The starting design is a nanobody modelled against a Streptomyces natural product biosynthesis protein of the DUF6415 family.

Target sequence: MDWKQVYRSLDRLLGEDDHPQPTHIDHDAAEELAQRFRGAVMQLVHRGLRDDADRDPEAARLIALARELRDEELPSGAQQALGLLRRLGAVTVELVDRLESMGIIEGVSKC

Starting nanobody: QVQLVESGGGLVQPGRSLRLSCAASGYKIRYRQMAWYRQAPGKQRELVASITVLRDTNYADSVKGRFTISRDNGKNTVYLQMNSLKPEDTAVYYCNVRNQGYWGQGTQVTVSS

Co-folded model of the target and the binder:
Amino acid sequence: MDWKQVYRSLDRLLGEDDHPQPTHIDHDAAEELAQRFRGAVMQLVHRGLRDDADRDPEAARLIALARELRDEELPSGAQQALGLLRRLGAVTVELVDRLESMGIIEGVSKC
Amino acid sequence: QVQLVESGGGLVQPGRSLRLSCAASGYKIRYRQMAWYRQAPGKQRELVASITVLRDTNYADSVKGRFTISRDNGKNTVYLQMNSLKPEDTAVYYCNVRNQGYWGQGTQVTVSS
Repeated sequence: MDWKQVYRSLDRLLGEDDHPQPTHIDHDAAEELAQRFRGAVMQLVHRGLRDDADRDPEAARLIALARELRDEELPSGAQQALGLLRRLGAVTVELVDRLESMGIIEGVSKC
Repeated sequence: QVQLVESGGGLVQPGRSLRLSCAASGYKIRYRQMAWYRQAPGKQRELVASITVLRDTNYADSVKGRFTISRDNGKNTVYLQMNSLKPEDTAVYYCNVRNQGYWGQGTQVTVSS
């Protein structure tokens, strides 16, 4: 999987440092991002558990949180949807970083 | 190669302020949780403050209300504003990228009369 796509997807939800975060997202874009993060979480958890990543307490915490957020339904309101997508995207990137630091996945540290 | 370089430390009198900076290179902090730790002589390194990708912050009880962590992702830099400094804040302060284990070299803060 090209894990750099996860970082680019998160960029769509974050503002610039001195600019406001996006305050609106259309339904199709929100569904697209949700599907991308949920798919990434599914593969990261599978790879992590296969390689015993949950022996590491932080990876175990990230896996549990990622599963919880993956399973939440996307809210119909734009503000609530952005909130869930940002939390899901952030945990997904943290899990990518953690599994890379453990040698389970490769090729994303420069992002 | 990833580098974190802390700056802004020094010798100050109690009650004064300092602002620490942590400049990152070779790595974008935008996607990462960042933290400040400190270590006083003879003590274990302790978490001082952290800031998430979404800018949620957490502080040690001993600094809450006096210290403020912030981030400027465009400058790839994290800050620690330290107000109302006390002798107990004397330590080497370290910047850290959570989940990747990157650490800076540290900057000395000394609060003394």

Numbering is sequential along each chain, with no antibody scheme. All structures and binding outcomes here are computed rather than measured.

In the nanobody's CDR1 loop, Arg30 forms a salt bridge with target Asp11, Tyr31 hydrogen-bonds to that aspartate and lies against target Tyr7 and Cys111, and Arg32 pairs with target Asp97. In CDR2, Val53 and Leu54 rest on target helices, while Arg55 pairs with target Asp17. CDR3 reaches target Glu58 and Asp97. Each mutant is built on the baseline, the best design so far, and compared with it.

Is Y31L/Q100Y worth pursuing? No, it is predicted to bind worse. Leucine at 31 still touches target Tyr7 and Asp11, but has no hydroxyl for the hydrogen bond and loses target Cys111. In CDR3, Tyr100 hydrogen-bonds to target Glu100, where glutamine bonded to the backbone of target Asp97. Either mutation could be responsible.

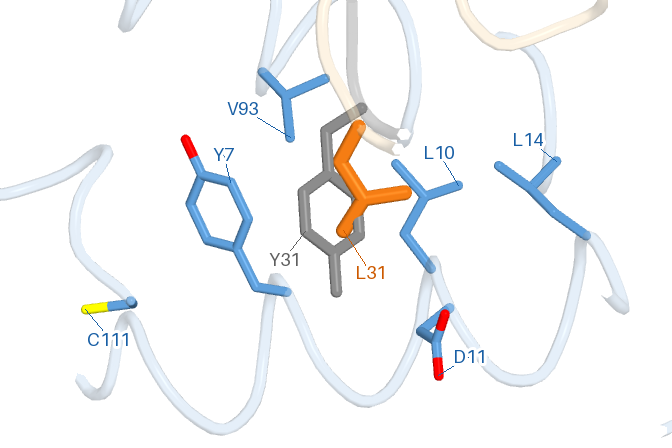
Y31L near target Tyr7, Leu10 and Asp11, with the old side chain gray, the new one orange and target residues blue. The close-ups each come from a single predicted structure, whose polar contacts are dashed; the text follows the consensus of the predictions, so the two can differ.

Does R30F/Q100S retain, exceed or fall short of the baseline's binding? It falls far short in the prediction. Phe30 lies along the same stretch of target as arginine, but can neither pair with target Asp11 nor hydrogen-bond to the backbone of target Gly15. The small Ser100 only grazes the surface. Both losses of polar bonding probably matter.

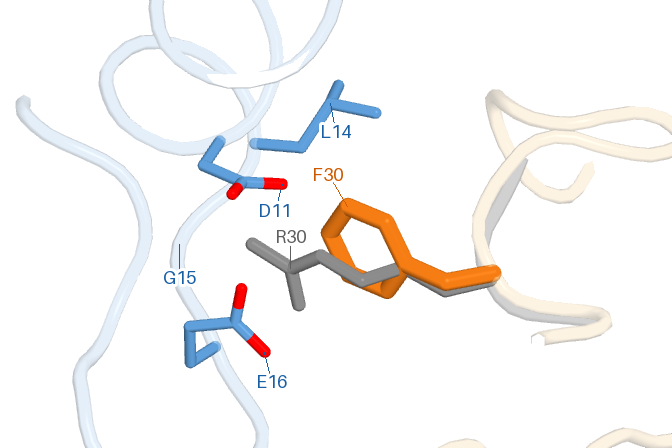
R30F with target Asp11, Leu14, Gly15 and Glu16.

Should we expect R30Y/L54I to bind worse than the baseline? Yes, far worse. Tyr30 finds no lasting contact, while Ile54 keeps leucine's hold on target Arg86 and Arg87 and adds Ala90. The lost charge at 30 is the likelier cause, as both aromatic replacements give up the salt bridge.

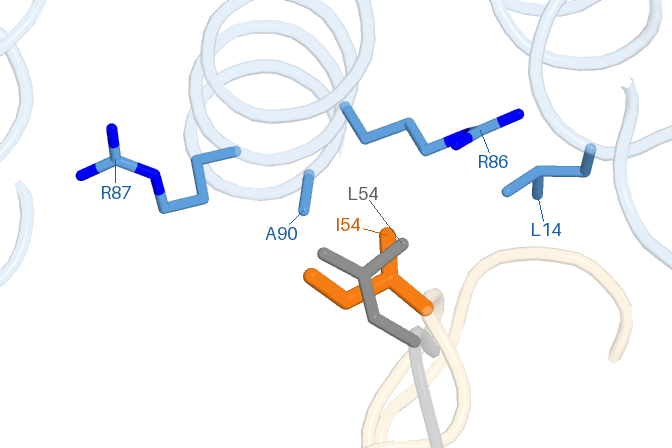
L54I with target Leu14, Arg86, Arg87 and Ala90.

What does V53I/R98K do to complex formation? It is predicted to favour it. Ile53 occupies valine's place against target Leu14 and Ala90, and Lys98 in CDR3 keeps arginine's salt bridge to target Glu58. Isoleucine's extra carbon may fill the hydrophobic patch more snugly, but the unchanged partners leave the gain unexplained. This mutant becomes the baseline.

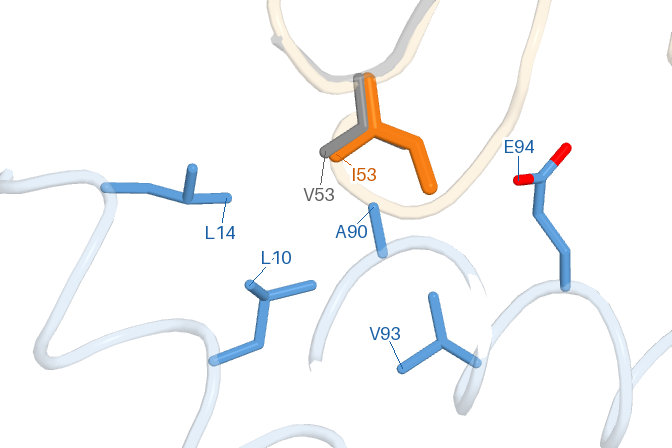
V53I among target Leu10, Leu14, Ala90, Val93 and Glu94.

Does L54I/Q100R bind less well than the baseline? Yes, much less well in the model. Ile54 touches the same residues as leucine, and Arg100 trades glutamine's backbone hydrogen bond for salt bridges with target Asp97 and Glu100. Nanobody Asn99 changes its hydrogen-bond partner too. These contacts do not explain the drop, and isoleucine at 54 can no longer be assumed harmless.

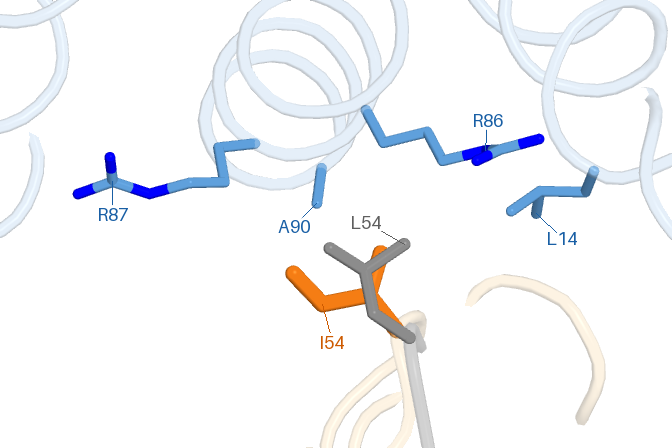
L54I beside target Arg86, Arg87 and Ala90.

Is binding worse or better with Y27E/Y31A? Far worse, by prediction. In CDR1, Tyr27 leaned on target Ser109, but glutamate holds nothing steadily. Ala31 leaves the site by target Tyr7 and Asp11 for Val93 and Asp97 as the nanobody shifts. This suggests that the tyrosines help set its position.

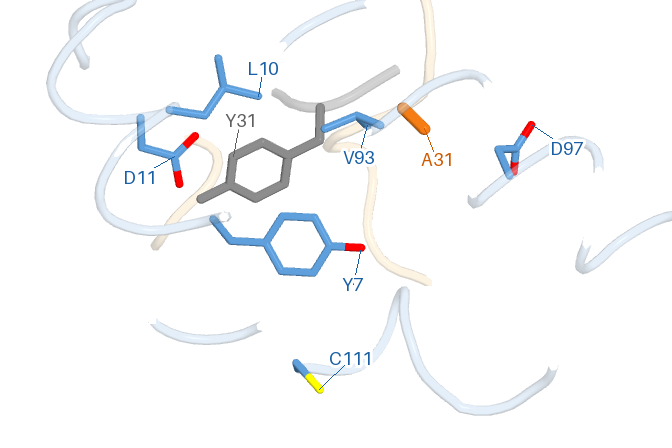
Y31A with target Tyr7, Asp11, Val93 and Asp97.

Is Y27D/Y31L a promising mutant? No, its predicted binding is far worse. Asp27 loses target Ser109, and Leu31 touches target Tyr7 and Leu10 but not Asp11 or Cys111. Leu31 also appears in the milder Y31L/Q100Y loss, so an acid at 27 may add a cost of its own.

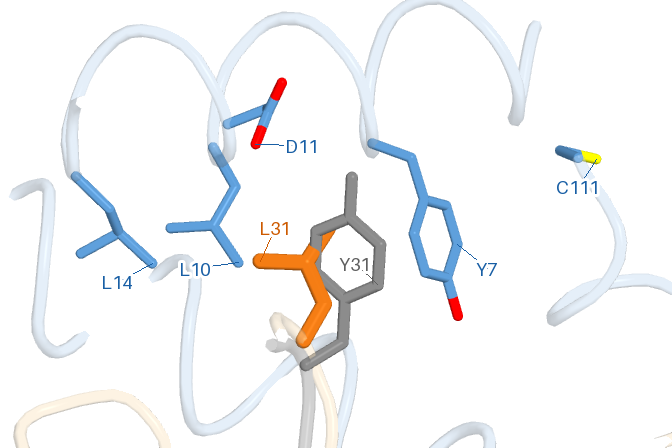
Y31L with target Tyr7, Leu10, Asp11 and Cys111.

Does Y31D/R32I match, beat or trail the baseline? It trails far behind in computed binding. No reliable pose emerges, so new contacts cannot be read. Aspartate would bring a negative charge near target Asp11, and isoleucine cannot reproduce Arg32's salt bridge to target Asp97 or its hydrogen bonds to the backbone of target Ser109 and Cys111.

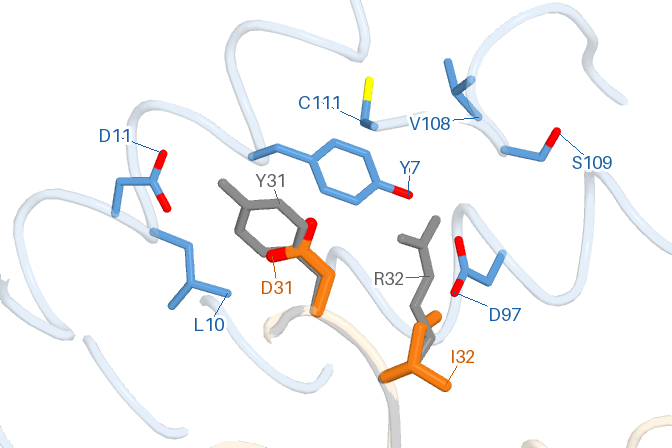
Y31D/R32I laid onto the earlier design's pose, near target Tyr7, Asp11, Asp97 and Cys111.

In choosing what to keep, should we expect weaker binding from Y31T/R32Y? Yes, much weaker. Again the model cannot place the nanobody with confidence. Threonine has a hydroxyl but lacks tyrosine's reach, and Tyr32 has no charge to offer target Asp97. No acid is added this time, so losing the original side chains may be enough.

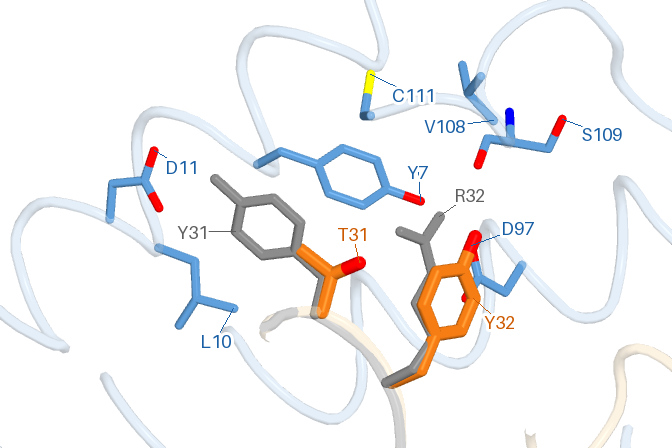
Y31T/R32Y laid onto the earlier design's pose, near target Tyr7, Asp11, Asp97 and Cys111.

How does Y27E/Y31N affect complex formation? It is predicted to disfavour it strongly. Glu27 again has no stable partner, and Asn31 ends up against target Val93 in a shifted pose. Nanobody Arg30 loses target Leu14 and Gly15. A small polar residue at 31 apparently anchors this loop no better than alanine.

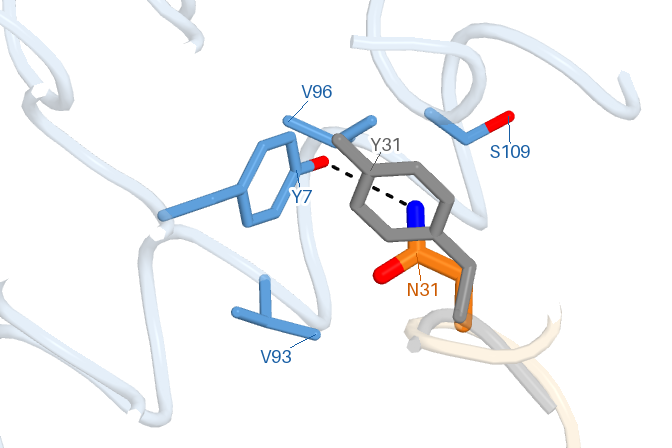
Y31N with the old binder laid onto the new pose, near target Tyr7, Val93, Val96 and Ser109.

Does R32Y/I53V bind less well than the baseline? Yes, it is modelled as far weaker. Tyr32 rests on target Asp97 without arginine's salt bridge or backbone hydrogen bonds. Val53 loses target Leu14 and meets Glu94. Valine was already tolerated in the starting design, which points toward position 32, though the mutations are not separated.

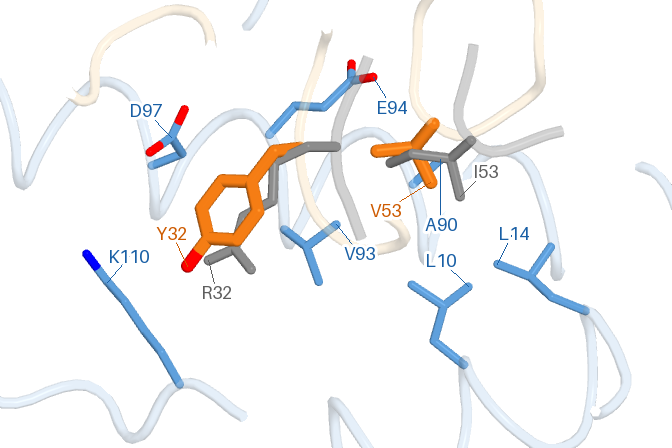
R32Y/I53V with target Leu14, Ala90, Glu94 and Asp97.

Is binding worse or better with G26D/Q33P? Better, according to the prediction. Both positions lie in CDR1. Gly26 only brushed target Lys110, and Asp26 makes no lasting contact. Pro33 settles against target Glu94, which glutamine scarcely reached, and its ring may stiffen the loop. Nanobody Asn99 gains a hydrogen bond to that glutamate, while Lys98 loses its salt bridge to target Glu58. Both mutations join the baseline.

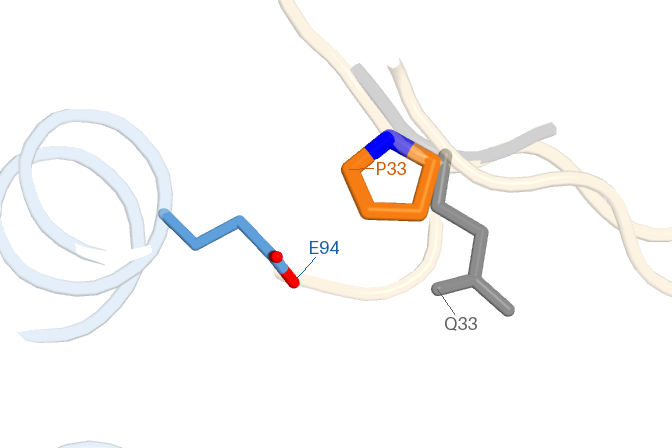
Q33P beside target Glu94.

Is Y31G/I53L worth taking further? No, it is expected to bind far worse. The pose is too uncertain to describe. Glycine removes the entire side chain that met target Tyr7, Asp11 and Cys111, while leucine alters the branching against target Leu14 and Ala90. Given the other results at 31, this says little about leucine at 53.

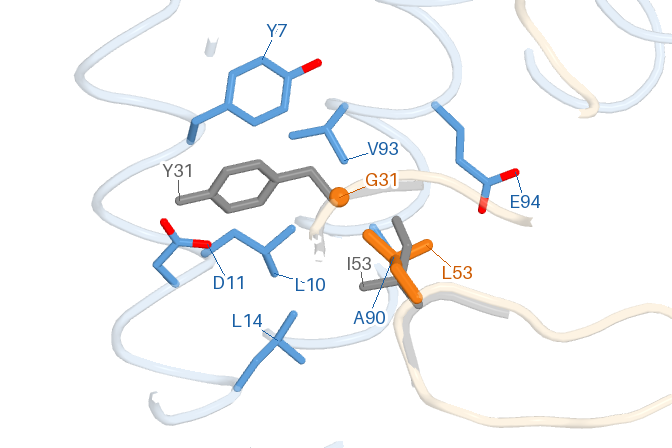
Y31G/I53L with target Tyr7, Asp11, Leu14 and Ala90.

Does I53P/N99S keep, exceed or fall short of the baseline's binding? It is predicted to fall far short. Pro53 hardly reaches target Leu14, and neighbouring Leu54 comes away from target Arg87 and Ala90, suggesting that proline distorts CDR2. In CDR3, Ser99 touches target Glu94 but loses asparagine's hydrogen bond to it.

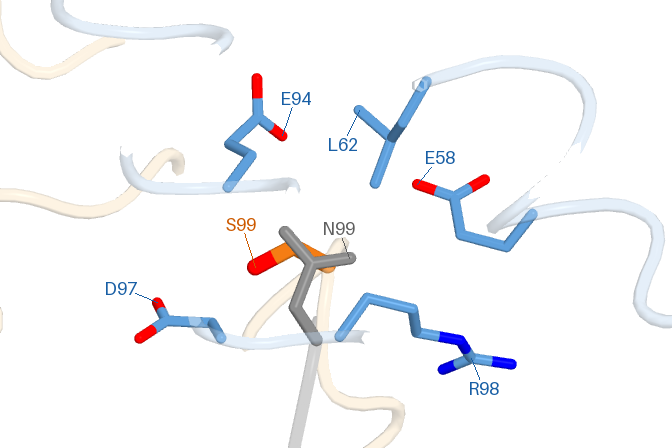
N99S with target Glu58, Glu94, Asp97 and Arg98.

Should P33R/L54D be expected to bind worse than the baseline? Yes, by a wide margin. Arg33 turns proline's contact with target Glu94 into a salt bridge, but sits near the like charge of target Arg61. Asp54 hydrogen-bonds to target Gln21 and keeps Arg86, yet loses Arg87 and Ala90. Leucine probably suits the greasy stems of those arginines better than an acid does.

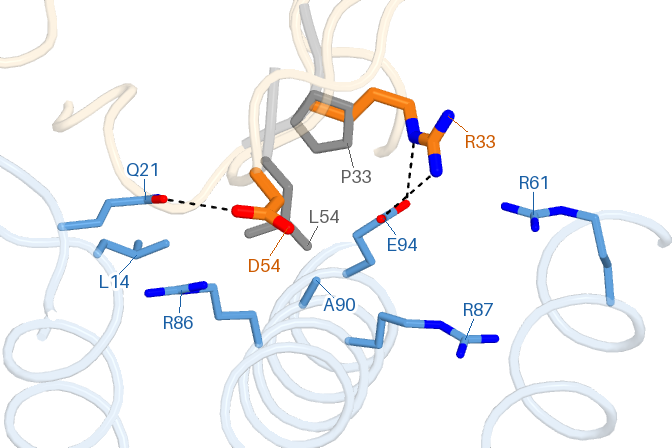
P33R/L54D with target Gln21, Arg61, Arg86, Arg87 and Glu94.

What is the effect of D26N/Y27R on complex formation? The prediction is favourable. Asn26, like aspartate, has no steady partner. Arg27 exchanges tyrosine's contact with target Ser109 for a salt bridge to target Glu100 and a contact with Cys111. Nanobody Asn99 also moves its hydrogen bond from target Glu94 to Glu58. A positive charge at 27 fits the poor showing of acids there, although removing the charge at 26 may contribute. This mutant becomes the baseline.

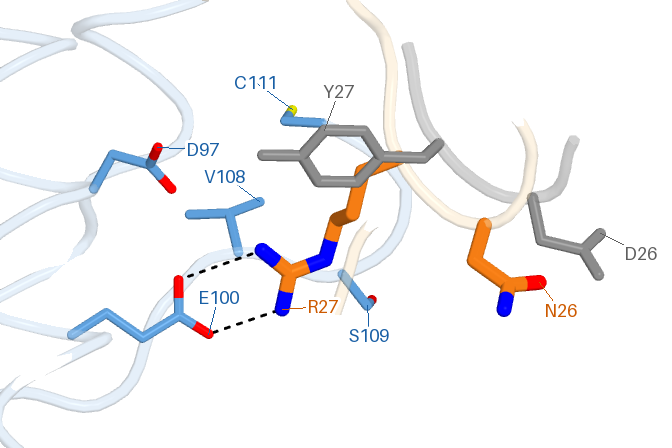
D26N/Y27R with target Asp97, Glu100, Ser109 and Cys111.

The best design overall therefore carries G26N/Y27R/Q33P/V53I/R98K. It is predicted to bind far better than the start, with a confidently modelled interface.

Final nanobody: QVQLVESGGGLVQPGRSLRLSCAASNRKIRYRPMAWYRQAPGKQRELVASITILRDTNYADSVKGRFTISRDNGKNTVYLQMNSLKPEDTAVYYCNVKNQGYWGQGTQVTVSS

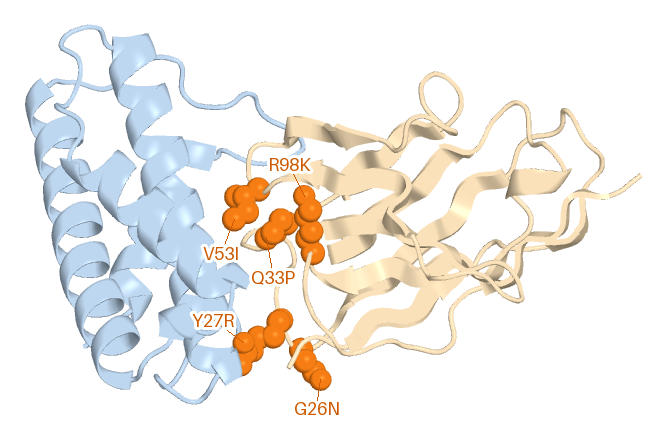
The final complex, with the target pale blue, the nanobody pale orange and side chains that differ from the start as orange spheres.

The predictions favour a binder that meets this target's acidic residues with well-placed arginines: Arg27 for target Glu100, Arg30 for Asp11, Arg32 for Asp97 and Arg55 for Asp17, the last never varied. They favour tyrosine at 31, long enough to lie against target Tyr7 and Cys111 while hydrogen-bonding to Asp11. Nonpolar side chains complete the fit, with Pro33 on target Glu94, Ile53 on Leu14 and Ala90, and Leu54 on Arg86 and Arg87. In CDR3, the preferred design keeps Asn99 and Gln100.

The predictions argue against acids at 27 or 54, uncharged residues at 30 or 32, smaller residues at 31 and proline at 53. Extra salt bridges are no guarantee, since mutants with arginine at 33 or 100 make them and still fare far worse. Because mutations are always tested in pairs, each single-position preference remains an inference.